A leucine at the head of a helix, just past a glycine-serine loop, is the landmark of the site examined here on the DUF6922 domain-containing protein from Candidatus Shapirobacteria. Variants of a 94-residue minibinder are compared at this site, each against the template, meaning the best design so far. Nothing has been assayed: all structures and effects on binding are computed.

Target sequence: MLKQATVWSKSVGKLDKNKDKEYIVNQVLMYGSLGEIADLKQSYGIDEIKRIFVEKPSQIYSKPAFNLIKNIILKINADLDMGRYIKSVY

Starting binder sequence: SKEEQHEKIVKFAEEQLEFIRKQKKEGKLSYEALRKKLEEMFGQNPHMFRLHMKILKYASLKNIESIHVILLNRFKAVPPVTFEEVDDFSDMLD

Folding the sequences together gives this model.
């Protein structure tokens, strides 16, 4: 179950698992609890989560979170442009 | 209780992070040293042992401290993390 704090831009009751999939995946990967991240795999499967992380990232990640997600959770060996991912601190 | 599980989860994670930092300061950081420390901690929390062994399998030594920092922050988040959630996350990493 998604917590409102994880998906703070849109009411949980208004989220559509298919239409909002890209938003949900990015938000859960960066801000989700361990349980929410595990549920993400059950909901979408690891391959779709990888596709979204690679093709449709949000610029919300910290550098440590990017490393955890890329290398440990998703195990993506390809080089990724970190600039597409890292939250602007300015 | 969930509070007791949370305290044990945070304690385990803090102990491993402290060990990583100590090994880095002393120039002794290695997979073998980290594995041995985790083995000593097995009886303390088998759920966290399993998760940390998986992290060790995939993390580079260059990134391992920062990975442990971000994980500790997530363990400390509200609501309290449970052993079931740790195990579910570990299963995801397979």

In round 1, the binder bearing F89G is predicted to stick to the target far worse than the template. F89, on the binder's fifth helix, rests against target L34, I37 and I73. The variant cannot be placed reliably, plausibly because glycine leaves this hydrophobic patch uncovered.

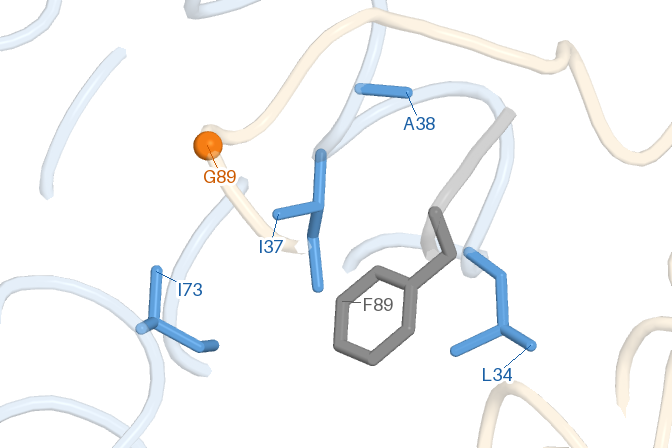
F89G is overlaid on the earlier pose, with the old side chain in gray, the new residue in orange and target L34, I37, A38 and I73 in blue. Each close-up shows one of several predicted models, with close polar atoms joined by dashes; the text follows the consensus of the predictions, so the two can differ.

Carrying R74E and L93F in round 2, the binder is expected to attach far less firmly. In the template, R74 on helix 4 hydrogen-bonds to the target backbone at L29 and M30, while L93 on helix 5 lies against target I72 and I73. Glutamate cannot donate such bonds and phenylalanine is bulkier than leucine, but the variant has no dependable pose and the two effects are inseparable.

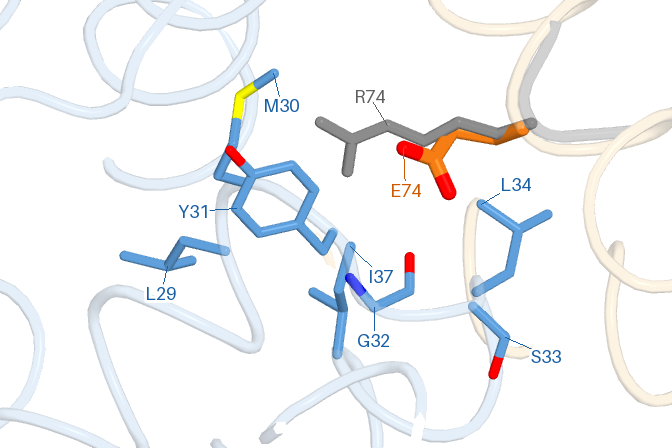
R74E is overlaid on the earlier pose beside target L29, M30 and G32.

With the template as the baseline, I67V and E85D in round 3 lower predicted affinity. Binder I67, on helix 4, meets target L68 and I72, whereas E85, on helix 5, only grazes target S33, L34 and G35. Both substitutions shorten a side chain, so lost reach is a possible cause, although the new contacts are uncertain.

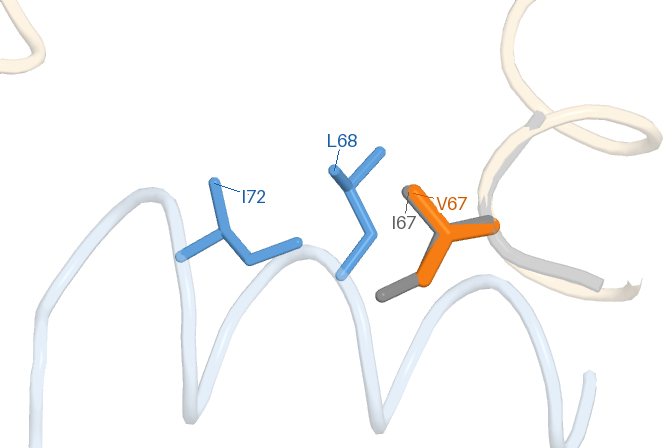
I67V is shown with target L68 and I72.

The round 4 binder, bearing V81Y and L93F, is modelled to stick worse than the template. Binder loop residue V81 hardly reaches target L34, while L93 already fits against target I72 and I73. Either aromatic ring might be hard to accommodate, but no clear binding geometry emerges to show which.

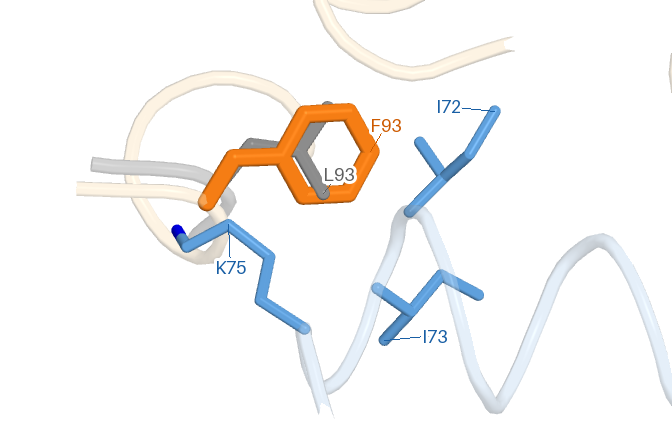
L93F appears beside target I72, I73 and K75.

Carrying F75Q and V81D in round 5, the binder is predicted to hold on much less firmly. F75, on helix 4, leans on target L34, with binder V81 nearby. The variant's placement is unresolved, but an amide and a carboxylate would be poor company for a leucine.

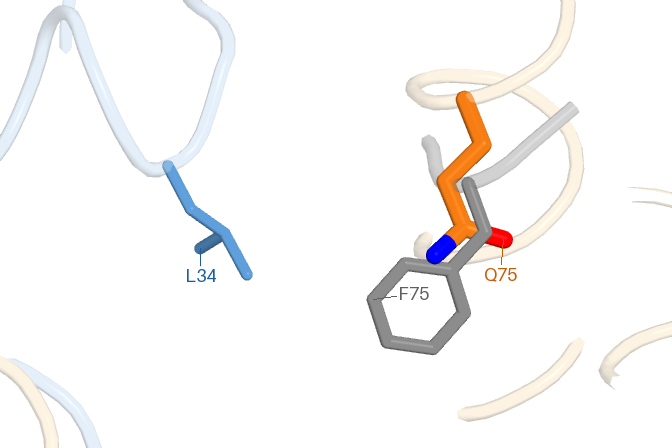
F75Q is drawn with target L34.

Relative to the template, R74L in round 6 sharply lowers computed affinity and leaves no trustworthy pose. This lone substitution shows that the arginine matters in the starting design. Leucine cannot replace its hydrogen bonds to target L29 and M30, and may shield those backbone groups from water without satisfying them.

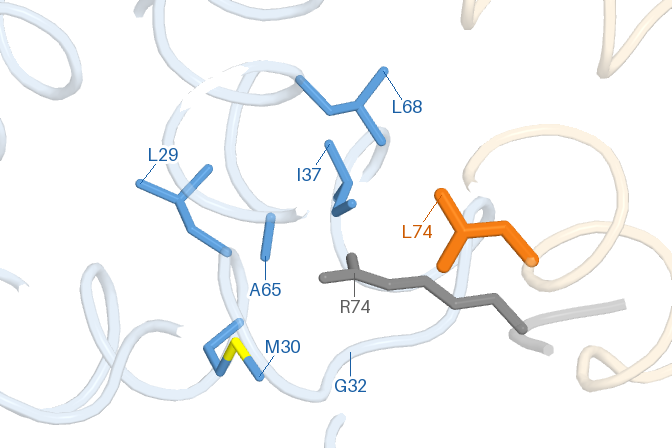
R74L is shown near target L29, M30, G32 and I37.

In round 7, the binder bearing R74V and V86M is expected to stick far worse than the template. V86, on helix 5, only brushes target L34. The new contacts are unknown and methionine may contribute, but the result is consistent with another nonpolar side chain at position 74 facing the target's polar backbone.

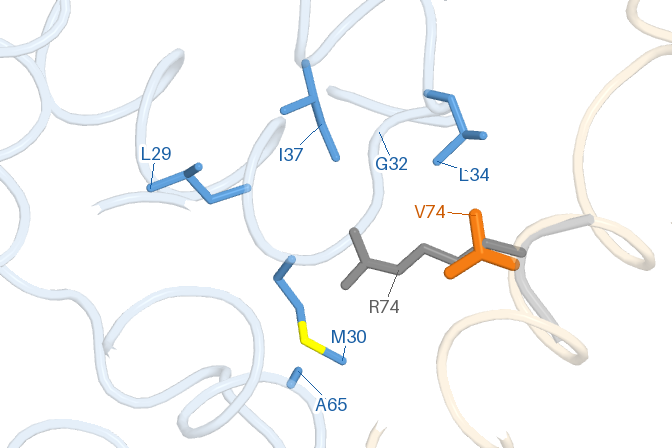
R74V is superimposed on the earlier pose near target L29, M30, G32 and L34.

Carrying L93W in round 8, the binder is predicted to attach far less firmly. Besides touching target I72 and I73, L93 hydrogen-bonds through its backbone to target K75. No convincing complex forms in the prediction, which suggests that the indole is too large for this position.

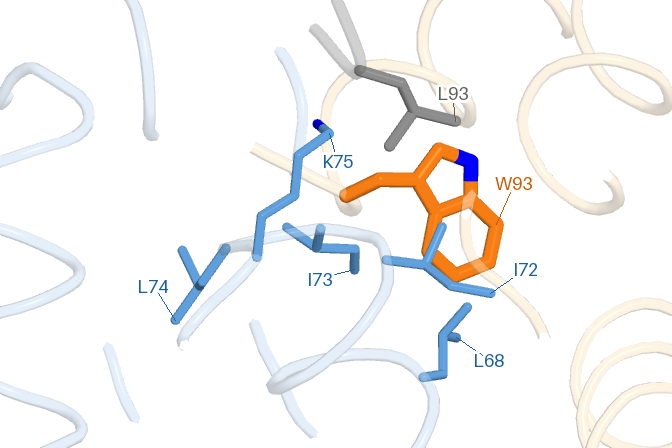
L93W is superimposed on the earlier pose among target L68, I72, I73 and K75.

Against the template, Y58I and E85D in round 9 greatly reduce modelled affinity. Y58, on helix 3, lies along target I72 and K75, which a shorter, branched isoleucine may fail to reach. The variant's pose is uncertain, and E85D could share the blame. The starting design remains the template.

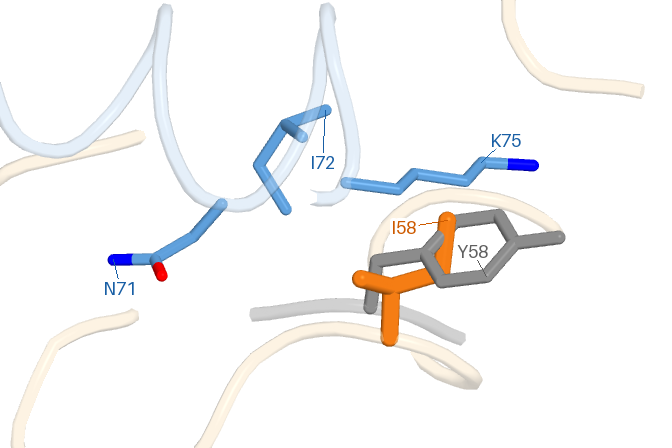
Y58I appears with target N71, I72 and K75.

In round 10, the binder bearing V78H is predicted to stick far better than the template. The loop valine has no consistent partner, whereas histidine settles against target G32 and S33 and hydrogen-bonds to the backbone of Y31 and S33. Its polar ring appears to suit this exposed main chain. Binder R74 and E85 also gain bonds to the target backbone at G32 and L34 respectively, while binder P79 leaves target K3. V78H is carried forward.

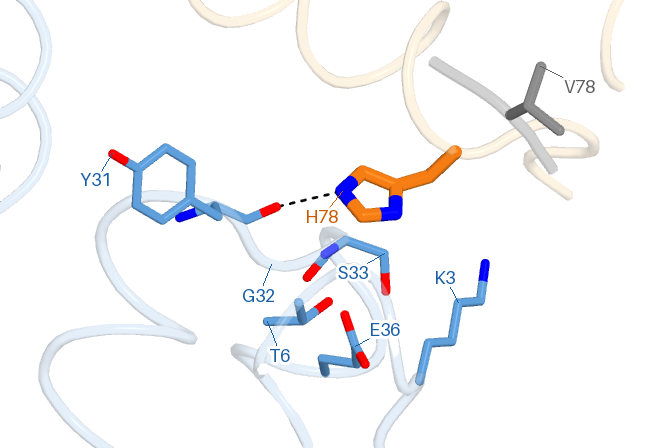
V78H is shown beside target Y31, G32 and S33.

Carrying F75I and D88R in round 11, the binder is expected to attach more firmly. On helix 5, D88 merely skims target A38, but arginine forms a salt bridge with target D39. Isoleucine at 75 largely withdraws from target L34, and binder L71 shifts there from target L68. The new charge pair is an attractive explanation, though it is not tested alone. Both substitutions enter the template.

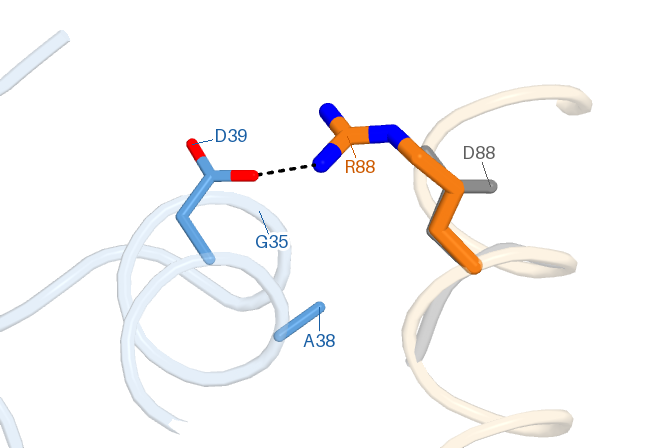
D88R is drawn with target G35, A38 and D39.

In round 12, E85T and L93M keep predicted affinity near the template's baseline. Threonine retains contact with target L34 but loses the glutamate's hydrogen bonds to S33 and G35. Methionine preserves the leucine's contacts with target I72, I73 and K75, perhaps because a flexible chain fits where a ring does not. Added packing elsewhere, including binder M92 on target I46, may offset the lost bonds. Neither substitution is kept.

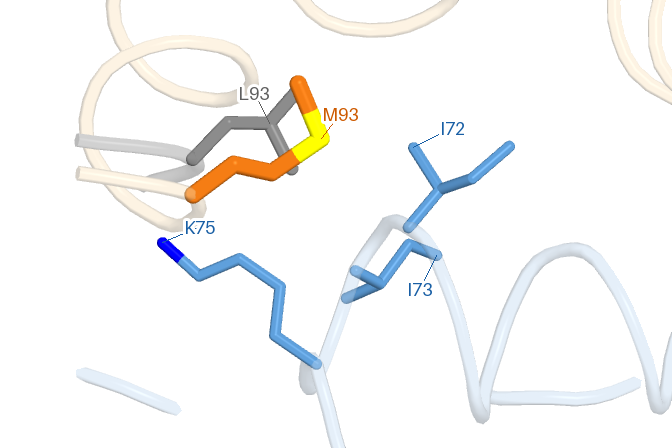
L93M is shown against target I72, I73 and K75.

The round 13 binder, bearing the reversion H78V, is modelled to stick worse than the template. Valine now touches target K3 and S33, but its side chain cannot hydrogen-bond to the backbone of Y31 and S33. This supports the reading of round 10, and histidine stays.

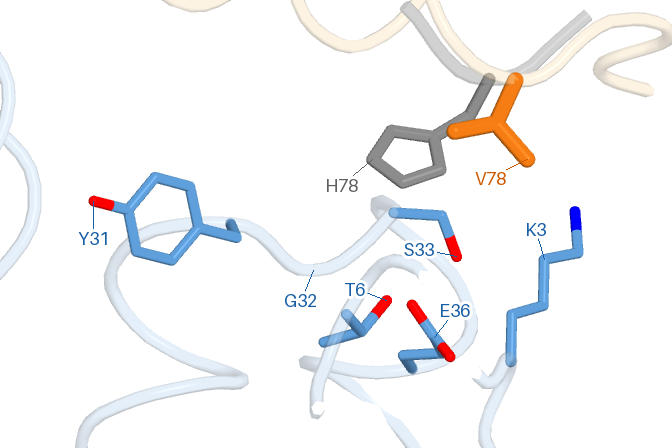
H78V appears near target K3, Y31, G32 and S33.

Carrying F89V in round 14, the binder is predicted to attach less firmly. Valine still reaches target L34 but loses I37 and I73. Together with F89G, this suggests that the position needs enough hydrophobic bulk to span the patch. Phenylalanine is retained.

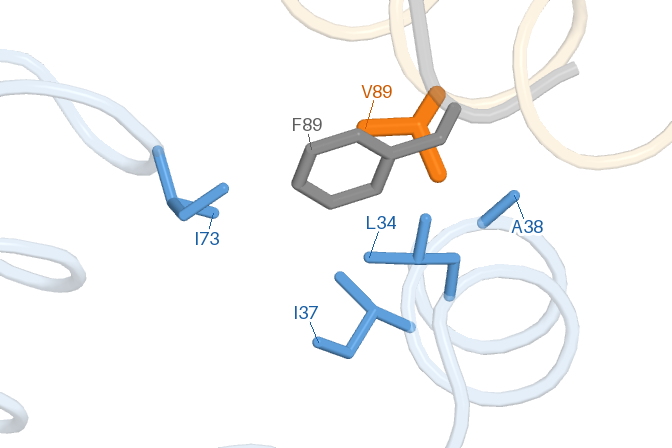
F89V is drawn with target L34, I37, A38 and I73.

With the template as the baseline, R74S in round 15 leaves computed affinity about level. Serine gives up the hydrogen bonds to the target backbone at L29, M30 and G32, and only skirts G32, S33 and L34. The contacts do not explain this tolerance. Binder H78 and R88 may now make the arginine dispensable, or a small polar residue may be less disruptive than the earlier replacements. The template keeps R74.

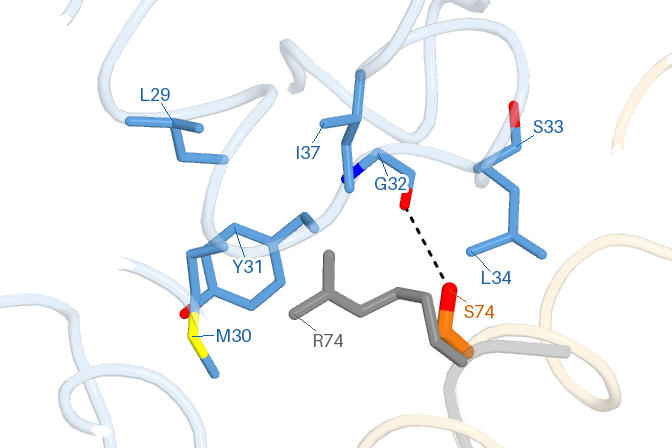
R74S is shown along the target stretch from L29 to L34.

In round 16, the binder bearing Y58R and I70G is expected to stick better than the template. Arginine stays against target K75, bringing like charges together, and glycine on helix 4 surrenders most of the isoleucine's contact with target P64, A65 and L68. Neither local change accounts for the gain. Elsewhere, binder I55 now meets target I72 and binder S66 hydrogen-bonds to target N67, so the helices may settle more favorably. Both substitutions are adopted, with their shares unknown.

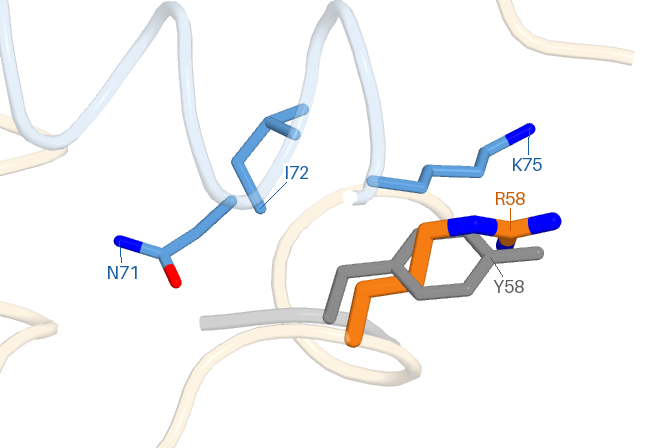
Y58R appears beside target N71, I72 and K75.

Carrying N63L and H78G in round 17, the binder is predicted to attach with roughly equal firmness. Position 63, on helix 4, remains at the fringe of target N67 and N71, while glycine loses the histidine's contacts with target Y31, G32 and S33. The contacts leave the result unexplained: leucine may compensate, or glycine may suit the binder loop better than valine does. The template is unchanged.

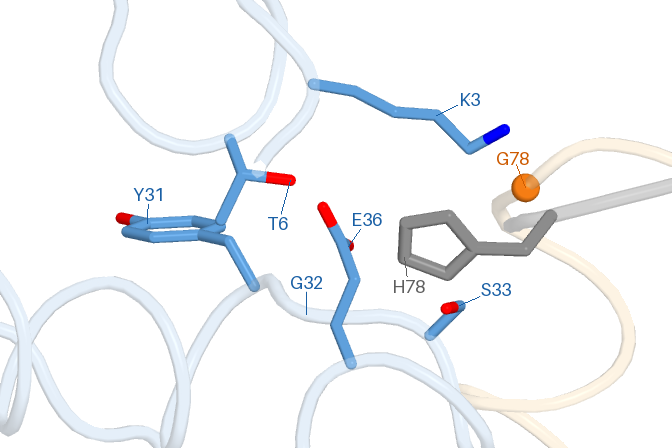
H78G is drawn near target Y31, G32 and S33.

The best design overall is that of round 16, which differs from the start by Y58R, I70G, F75I, V78H and D88R. It has a confidently modelled interface and is predicted to bind far better than the starting design.

Its sequence: SKEEQHEKIVKFAEEQLEFIRKQKKEGKLSYEALRKKLEEMFGQNPHMFRLHMKILKRASLKNIESIHVGLLNRIKAHPPVTFEEVDRFSDMLD

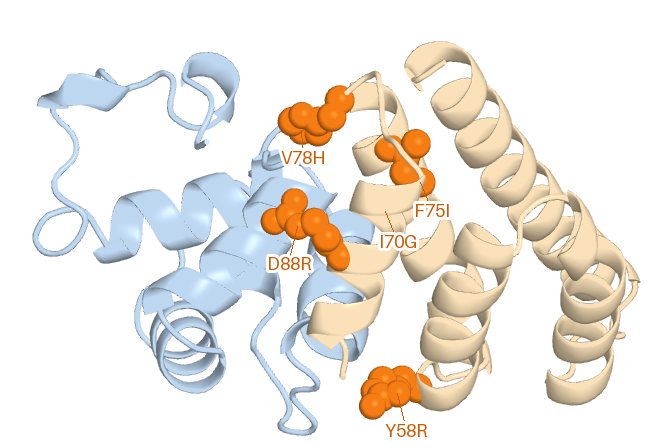
The whole final complex is shown with the target in pale blue, the binder in pale orange and the side chains that differ from the start as orange spheres.

The predictions favor a binder that covers the target's hydrophobic surface at L34, I37, L68, I72 and I73 with side chains of matched size. That means phenylalanine at binder position 89, leucine or possibly methionine at 93, and probably isoleucine at 67, supported by M92, which is never varied. Shrinking 89 or placing an aromatic ring at 93 is disfavored, as is making 75 and 81 polar together.

Around this core, the predictions favor polar partners: histidine over valine at binder position 78 for the target backbone from Y31 to S33, arginine at 74 for the backbone at L29, M30 and G32, and arginine at 88, tested only with F75I, opposite target D39. The improved templates tolerate serine at 74 or, alongside N63L, glycine at 78, so these hydrogen bonds are not always required. Nonpolar or acidic residues at 74 are best avoided, judging from the starting design. Arginine at 58 and glycine at 70 are favored as a pair, with no evidence that either helps alone.